User: The target is a DUF2007 domain-containing protein from Flavonifractor.

Target sequence: MSSIPFFARRRLCSTFNAQEVGQLRAALLGAGVEFVIQQDRQNGSFFGIGLQLVPPSVEYIIYVHEDDFELAQAALRGTLN

Starting binder: SYRMVKRIGEAILREAFAQGGSPGILDRAKDAILDLIELVPPSQRARLKRELNEAYERELRAFEARQ

Backbone model:
């Protein structure tokens, strides 16, 4: 179980595109950078008289240890072109 | 002071989880607490971060138990 302490964890980037998550994972794994990916549900649905017409969007947020931040950034510059 | 910053940091964590504990809420809480940590002497910051991380883990476990 890998764990990055909450206060050592730094937000590297985010995407609403699940396909990009796969690319980001591959880049970080290739660079040997430990990471955590969390999902943040945006604009959740509300309940009313049949008004749940738009599903919430999901933001995928990637975190790395603060000591790895610059290495992680360099790894991503080659990936997200 | 150390004790005051720790107490405030713990309250911020509790409130973040009370608001739902989403990554966005927790990121803002983390940034606020990191700013507060700058108020203590540098020699004390590592210990304060460890203690607040322990508080985070306690609050996270409590939050997960309620889910």
């Amino acid at each position: 179980m890998s764990s990055i302490p909450f206060f050592a964890r730094r937000r590297l980037c985010s995407t609403f595109n699940a396909q990009e998550v796969g690319q980001l994972r591959a880049a970080l794994l290739g660079a040997g950078v430990e990471f955590v990916i969390q999902q943040d549900r945006q604009n959740g649905s509300f309940f009313g008289i049949g008004l749940q017409l738009v599903p919430p969007s999901v933001e995928y947020i990637i975190y790395v240890h603060e000591d790895d931040f610059e290495l992680a950034q360099a790894a991503l510059r080659g990936t997200l072109n | 002071s150390y004790r005051m910053v720790k107490r405030i940091g713990e309250a911020i964590l509790r409130e973040a989880f009370a608001q739902g504990g989403s990554p966005g809420i927790l990121d803002r809480a983390k940034d606020a607490i990191l700013d507060l940590i700058e108020l203590v002497p540098p020699s004390q910051r590592a210990r304060l971060k460890r203690e607040l991380n322990e508080a985070y883990e306690r609050e996270l476990r409590a939050f997960e138990a309620r889910q």

All structures and binding outcomes here are computed predictions, not measurements.

Substituting I to V at position 33 of the binder would impair recognition of the target. True?

Reply: Not true; predicted recognition stays about steady. In the binder's second helix, I33 rests against the target's F7, and the smaller valine keeps that contact. Binder K49 also comes to touch F7. The starting design remains the running best.

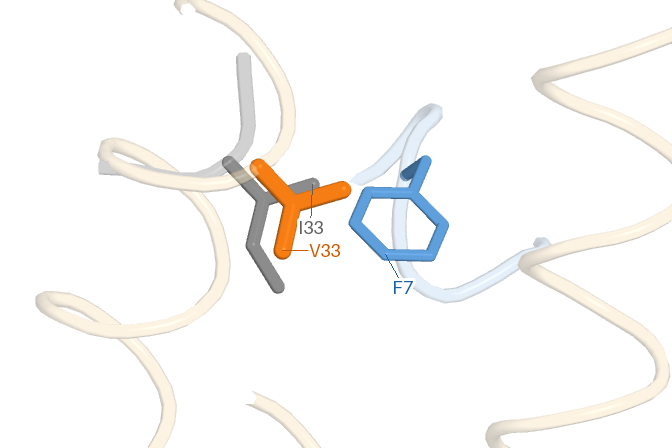
I to V at position 33 beside target F7, with the old side chain in gray, the new one in orange and target residues in blue. Only one of the repeated predictions is pictured each time, with dashes for its possible hydrogen bonds; the text goes by what most predictions agree on, which may be fewer bonds.

User: How do D to E at position 27 and N to W at position 53 alter the way the binder recognises the target?

Reply: Predicted recognition worsens. Binder D27 forms a salt bridge with target R11 and both touches and hydrogen-bonds to target Y63. Binder N53, in the third helix, meets the target's P5 and hydrogen-bonds to its backbone at F6. The mutant has no reliable placement; larger side chains may disrupt either set of contacts.

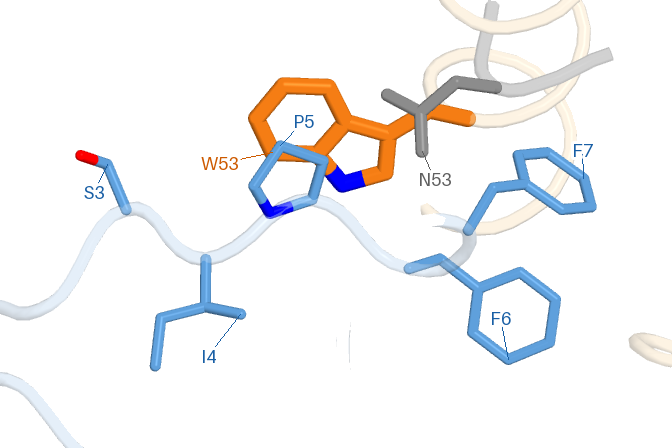
N to W at position 53, with target P5, F6 and F7.

User: Is the mutant with L to V at position 52 predicted to be the better binder?

Reply: No, it is predicted to be far worse. Binder L52 presses on target F7 from the third helix, and with valine no convincing complex emerges. The shorter side chain may fail to reach the ring.

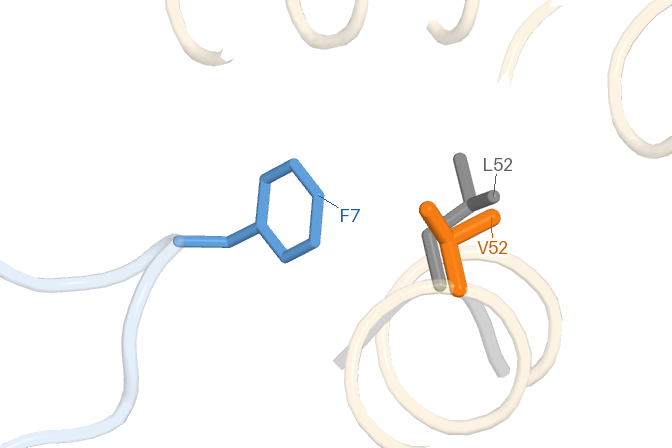
L to V at position 52, next to target F7.

User: Does combining L to F at position 26 with D to E at position 27 enhance affinity over the running best?

Reply: No, predicted affinity is diminished. Binder L26 lies against target F6, while its neighbour D27 engages target R11 and Y63. The mutant's binding mode is uncertain. Both mutants carrying E27 lose ground, hinting that the longer acid fits poorly, but neither isolates it.

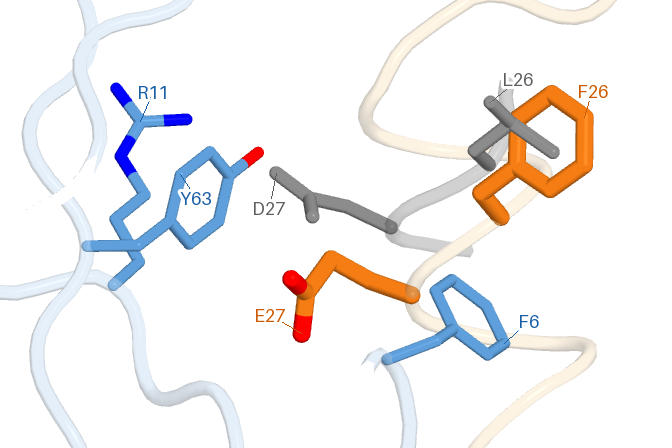
L to F at position 26 and D to E at position 27, with target F6, R11 and Y63.

User: Is P to D at position 23, together with G to E at position 24, deleterious to binding?

Reply: Yes, it is predicted to be severely deleterious. Early in the second helix, binder P23 sits against target D40 and I61, and binder G24 just grazes D40. The mutant finds no clear position, plausibly because two new acids repel that aspartate.

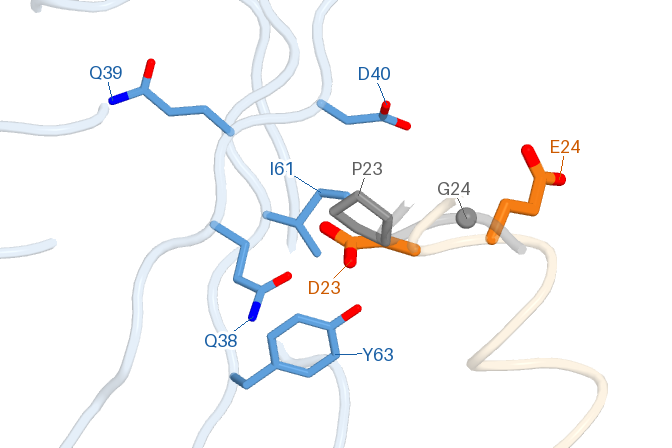
P to D at position 23 and G to E at position 24, near target D40 and I61.

User: Tell me what K to Y at position 30 plus N to D at position 53 does to affinity.

Reply: It sharply lowers predicted affinity. Binder K30 lies along target F6 and F7 and hydrogen-bonds to the target backbone at R9, as binder N53 does at F6. No dependable complex is modelled. Tyrosine may crowd the site, and aspartate lacks asparagine's hydrogen-bond donor, so either could be responsible.

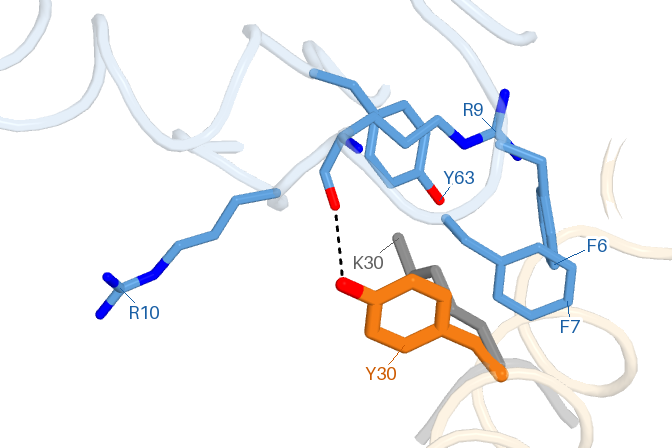
K to Y at position 30, among target F6, F7 and R9.

User: P to G at position 23 with L to F at position 52 would impair recognition. True?

Reply: True, recognition is predicted to be impaired. Binder G23 trades proline's packing against target D40 and I61 for a backbone hydrogen bond to D40, while binder F52 still meets target F7. The backbone of binder G21 also bonds to target Q38, and binder K49 reaches F7. These gains may not offset the lost packing and glycine's flexibility, though the substitutions cannot be separated.

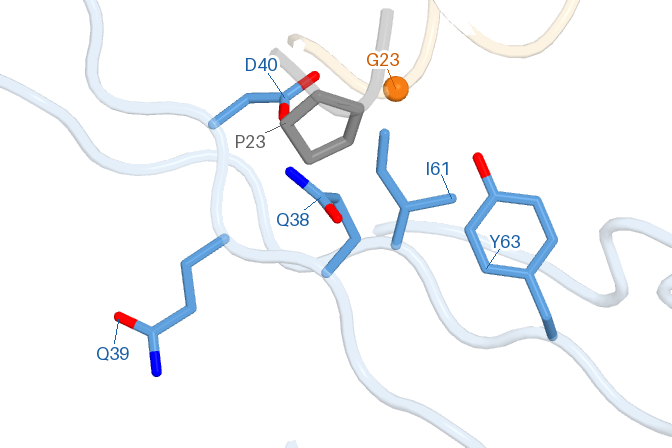
P to G at position 23, with target Q38, D40 and I61.

User: How do P to E at position 23 and K to Q at position 30 alter recognition?

Reply: Predicted recognition worsens greatly. The mutant cannot be placed with confidence, so whether glutamine keeps lysine's contacts with target F6, F7 and R9 is unknown. Replacing proline with an acid beside target D40 is a plausible cause, but the pair does not establish that.

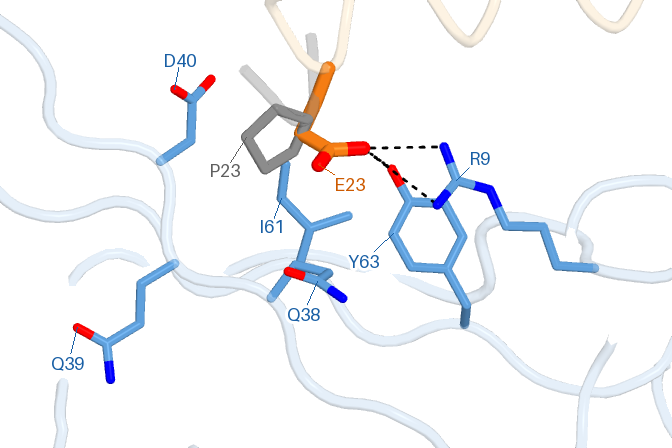
P to E at position 23, near target D40, I61 and Y63.

User: Is the mutant with R to L at position 3 predicted to bind better?

Reply: No, it is predicted to be comparable. Neither residue makes lasting contact with the target from this spot in the first helix, which probably explains the indifference. The substitution is not carried forward.

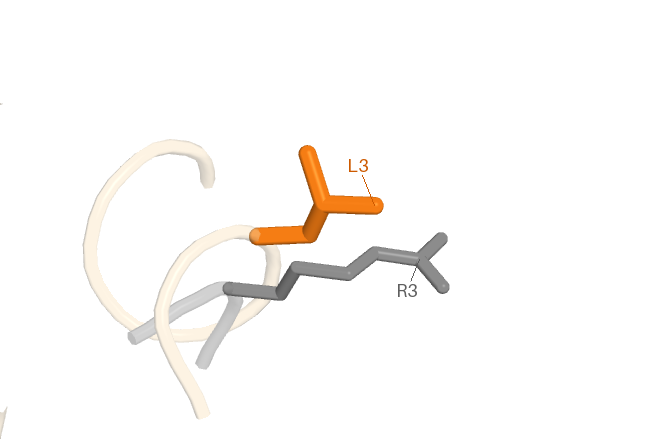
R to L at position 3, with no target residue close enough to draw.

User: Does Y to A at position 56 give enhanced affinity over the running best?

Reply: No, computed affinity is greatly diminished. Binder Y56, in the third helix, leans on target F6. Alanine removes the ring and leaves no well-defined complex, suggesting that covering F6 from this side matters.

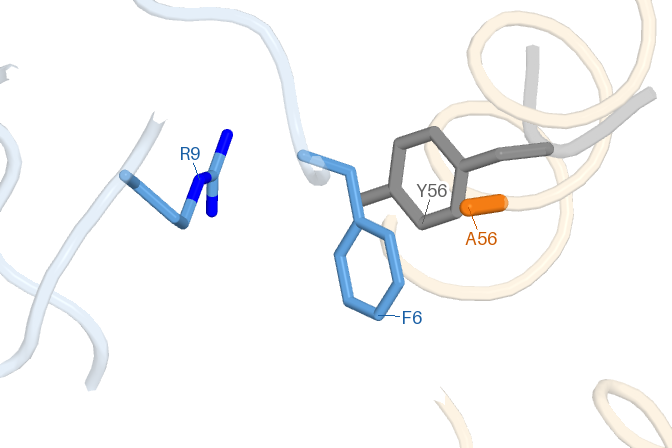
Y to A at position 56, with target F6 and R9.

User: Is D to F at position 27 with I to M at position 33 deleterious?

Reply: Yes, strongly so in the prediction, with no settled binding mode. Phenylalanine cannot reproduce aspartate's salt bridge to target R11 or its hydrogen bond to target Y63. Methionine may also fit against target F7 less well than isoleucine.

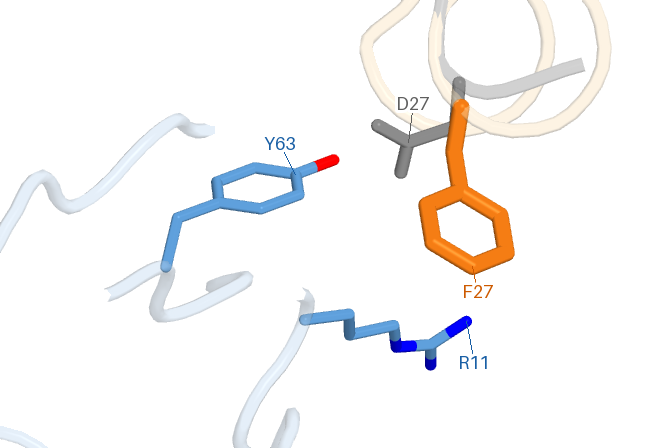
D to F at position 27, facing target R11 and Y63.

User: Tell me what P to D at position 23 does to affinity on its own.

Reply: It lowers predicted affinity steeply, even with binder G24 intact. The mutant's placement is unreliable, but the likely problem is exchanging a rigid, nonpolar contact with target D40 and I61 for a charge that repels D40. The starting design is still the running best.

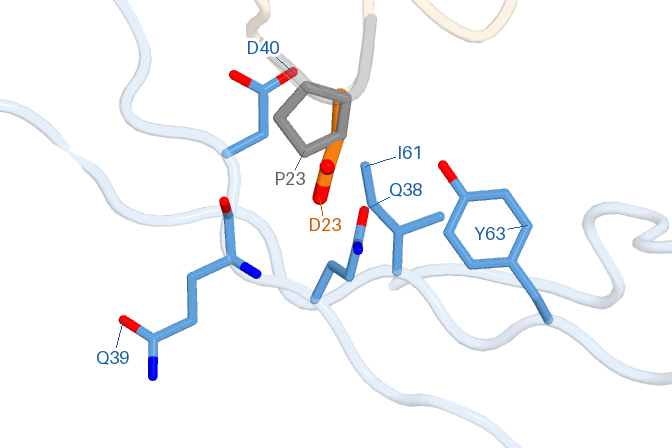
P to D at position 23, laid onto the earlier design's pose, near target D40 and I61.

User: S to R at position 22 would impair recognition of the target. True?

Reply: Not true; recognition is predicted to improve. Binder S22, in the loop before the second helix, only brushes target D40. Arginine, long and positively charged, forms a salt bridge with it, which probably explains the gain. This mutant becomes the running best.

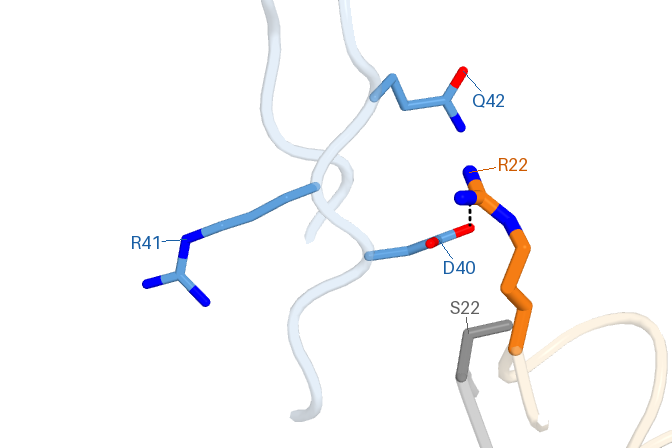
S to R at position 22, with target D40, R41 and Q42.

User: How do I to L at position 33 and L to M at position 52 alter recognition?

Reply: Predicted recognition becomes far worse. Both original residues touch target F7, and the mutant has no trustworthy docked arrangement. Since both replacements are hydrophobic, shape seems to matter around this ring, though either substitution could dominate.

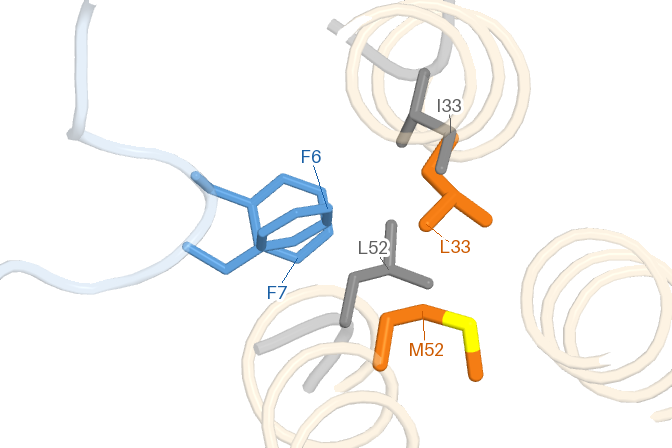
I to L at position 33 and L to M at position 52, with target F6 and F7.

User: Is the mutant with A to R at position 32 and L to W at position 52 predicted to be the better binder?

Reply: Yes, it is predicted to be better, and both substitutions join R22 in the running best. Binder W52 keeps the contact with target F7 and may offer it a broader surface than leucine. Position 32, in the second helix, has no persistent target contact before or after, but an indirect contribution remains possible.

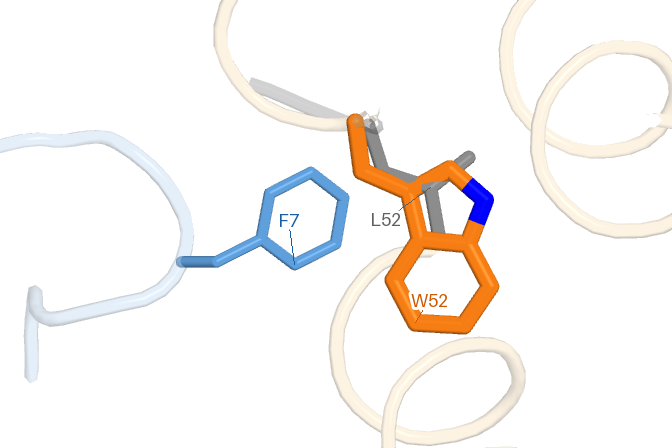
L to W at position 52, beside target F7.

User: Does D to L at position 27 enhance affinity over the running best?

Reply: No, predicted affinity is much diminished. Leucine still touches target Y63 but loses aspartate's hydrogen bond to it. Binder P23 exchanges its contact with target I61 for one with target Q38, and binder K30 loses its bond to the target's R9 backbone. Aspartate's polar contact may therefore help align the whole helix.

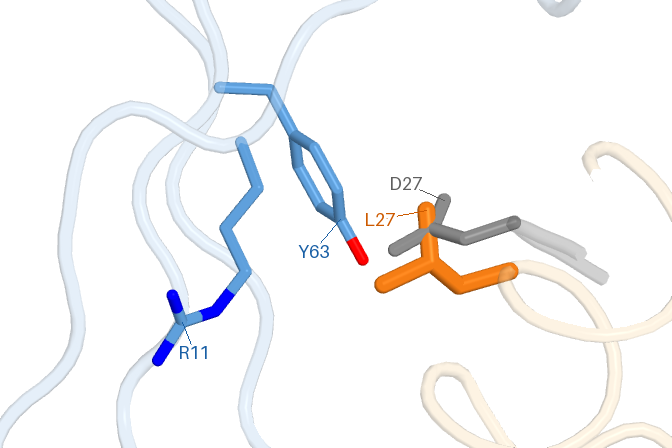
D to L at position 27, with target R11 and Y63.

User: Is L to M at position 26 with K to Q at position 30 deleterious to binding?

Reply: No; it is predicted to be advantageous, and both substitutions are kept. Binder M26 retains the contact with target F6. Like lysine, binder Q30 touches target F6 and F7 and bonds to the target backbone at R9, but it adds a bond to the F6 backbone. Binder D27 also gains a salt bridge with target R9. An amide can both donate and accept hydrogen bonds, which may suit this site, although methionine could share the credit. The earlier loss with Q30 may thus reflect its partner, E23.

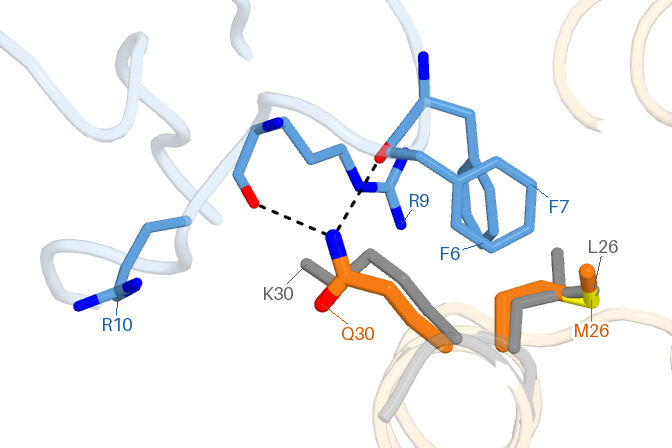
L to M at position 26 and K to Q at position 30, with target F6, F7 and R9.

User: Tell me what L to A at position 13 plus Y to F at position 56 does to affinity.

Reply: It lowers expected affinity drastically. Binder L13 reaches target F7 from the first helix, and binder Y56 covers target F6. The mutant yields no credible complex. Alanine may leave a cavity, or tyrosine's hydroxyl may matter; the pair cannot tell these apart.

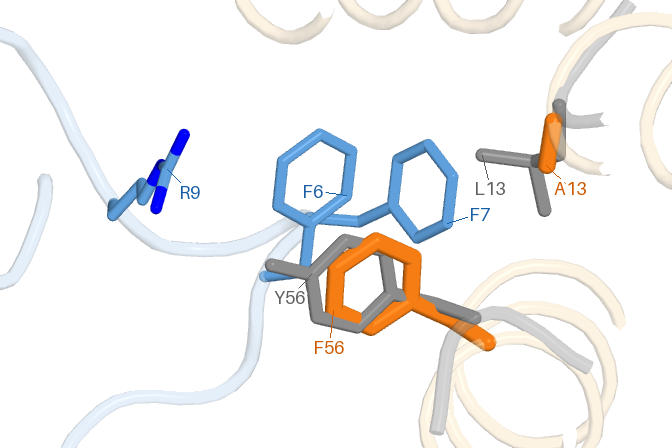
L to A at position 13 and Y to F at position 56, near target F6, F7 and R9.

User: Q to I at position 30 would impair recognition. True?

Reply: True, predicted recognition is badly impaired. Isoleucine preserves the packing against target F6 and F7 but loses the hydrogen bonds to the target backbone at F6 and R9. Nonpolar contact alone appears insufficient here, so Q30 stays.

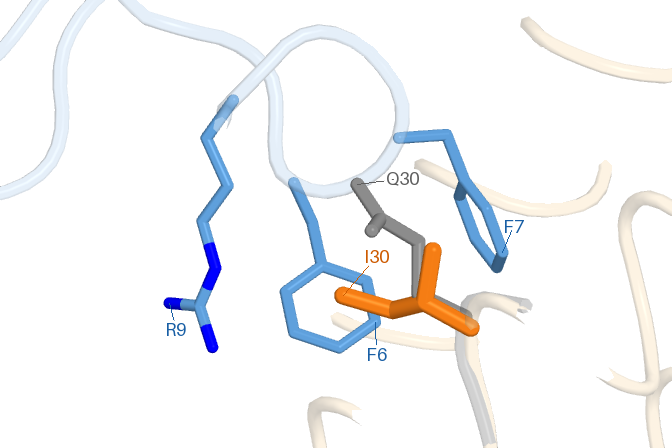
Q to I at position 30, among target F6, F7 and R9.

User: Which design is best overall, and what does this target want from a binder?

Reply: The best design is: SYRMVKRIGEAILREAFAQGGRPGIMDRAQDRILDLIELVPPSQRARLKREWNEAYERELRAFEARQ

It carries S to R at position 22, L to M at position 26, K to Q at position 30, A to R at position 32 and L to W at position 52. It is predicted to bind far better than the start, with a confidently modelled interface.

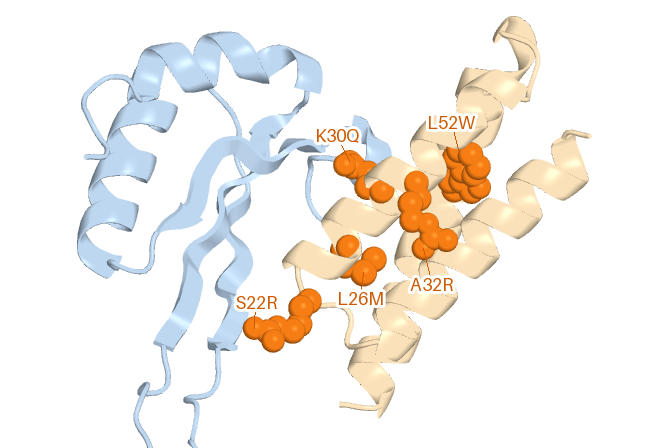
The whole final complex, with the target pale blue, the binder pale orange and side chains that differ from the start as orange spheres.

The predictions favor a closely fitted hydrophobic surface around two target rings: binder M26 and Y56 against F6, and binder L13, I33, L34 and W52 against F7. Valine is tolerated at position 33, and the gains with M26, Q30, R32 and W52 come only from paired substitutions.

They also favor specific polar partners. The amides of binder Q30 and N53 bond to the target backbone, and the short acid of binder D27 engages target R9, R11 and Y63. A positive residue at binder position 22 pairs with target D40, while proline at 23 rests on target D40 and I61.

The predictions argue against an acid at binder position 23, a nonpolar residue at 27 or 30, and smaller side chains at 52 or 56.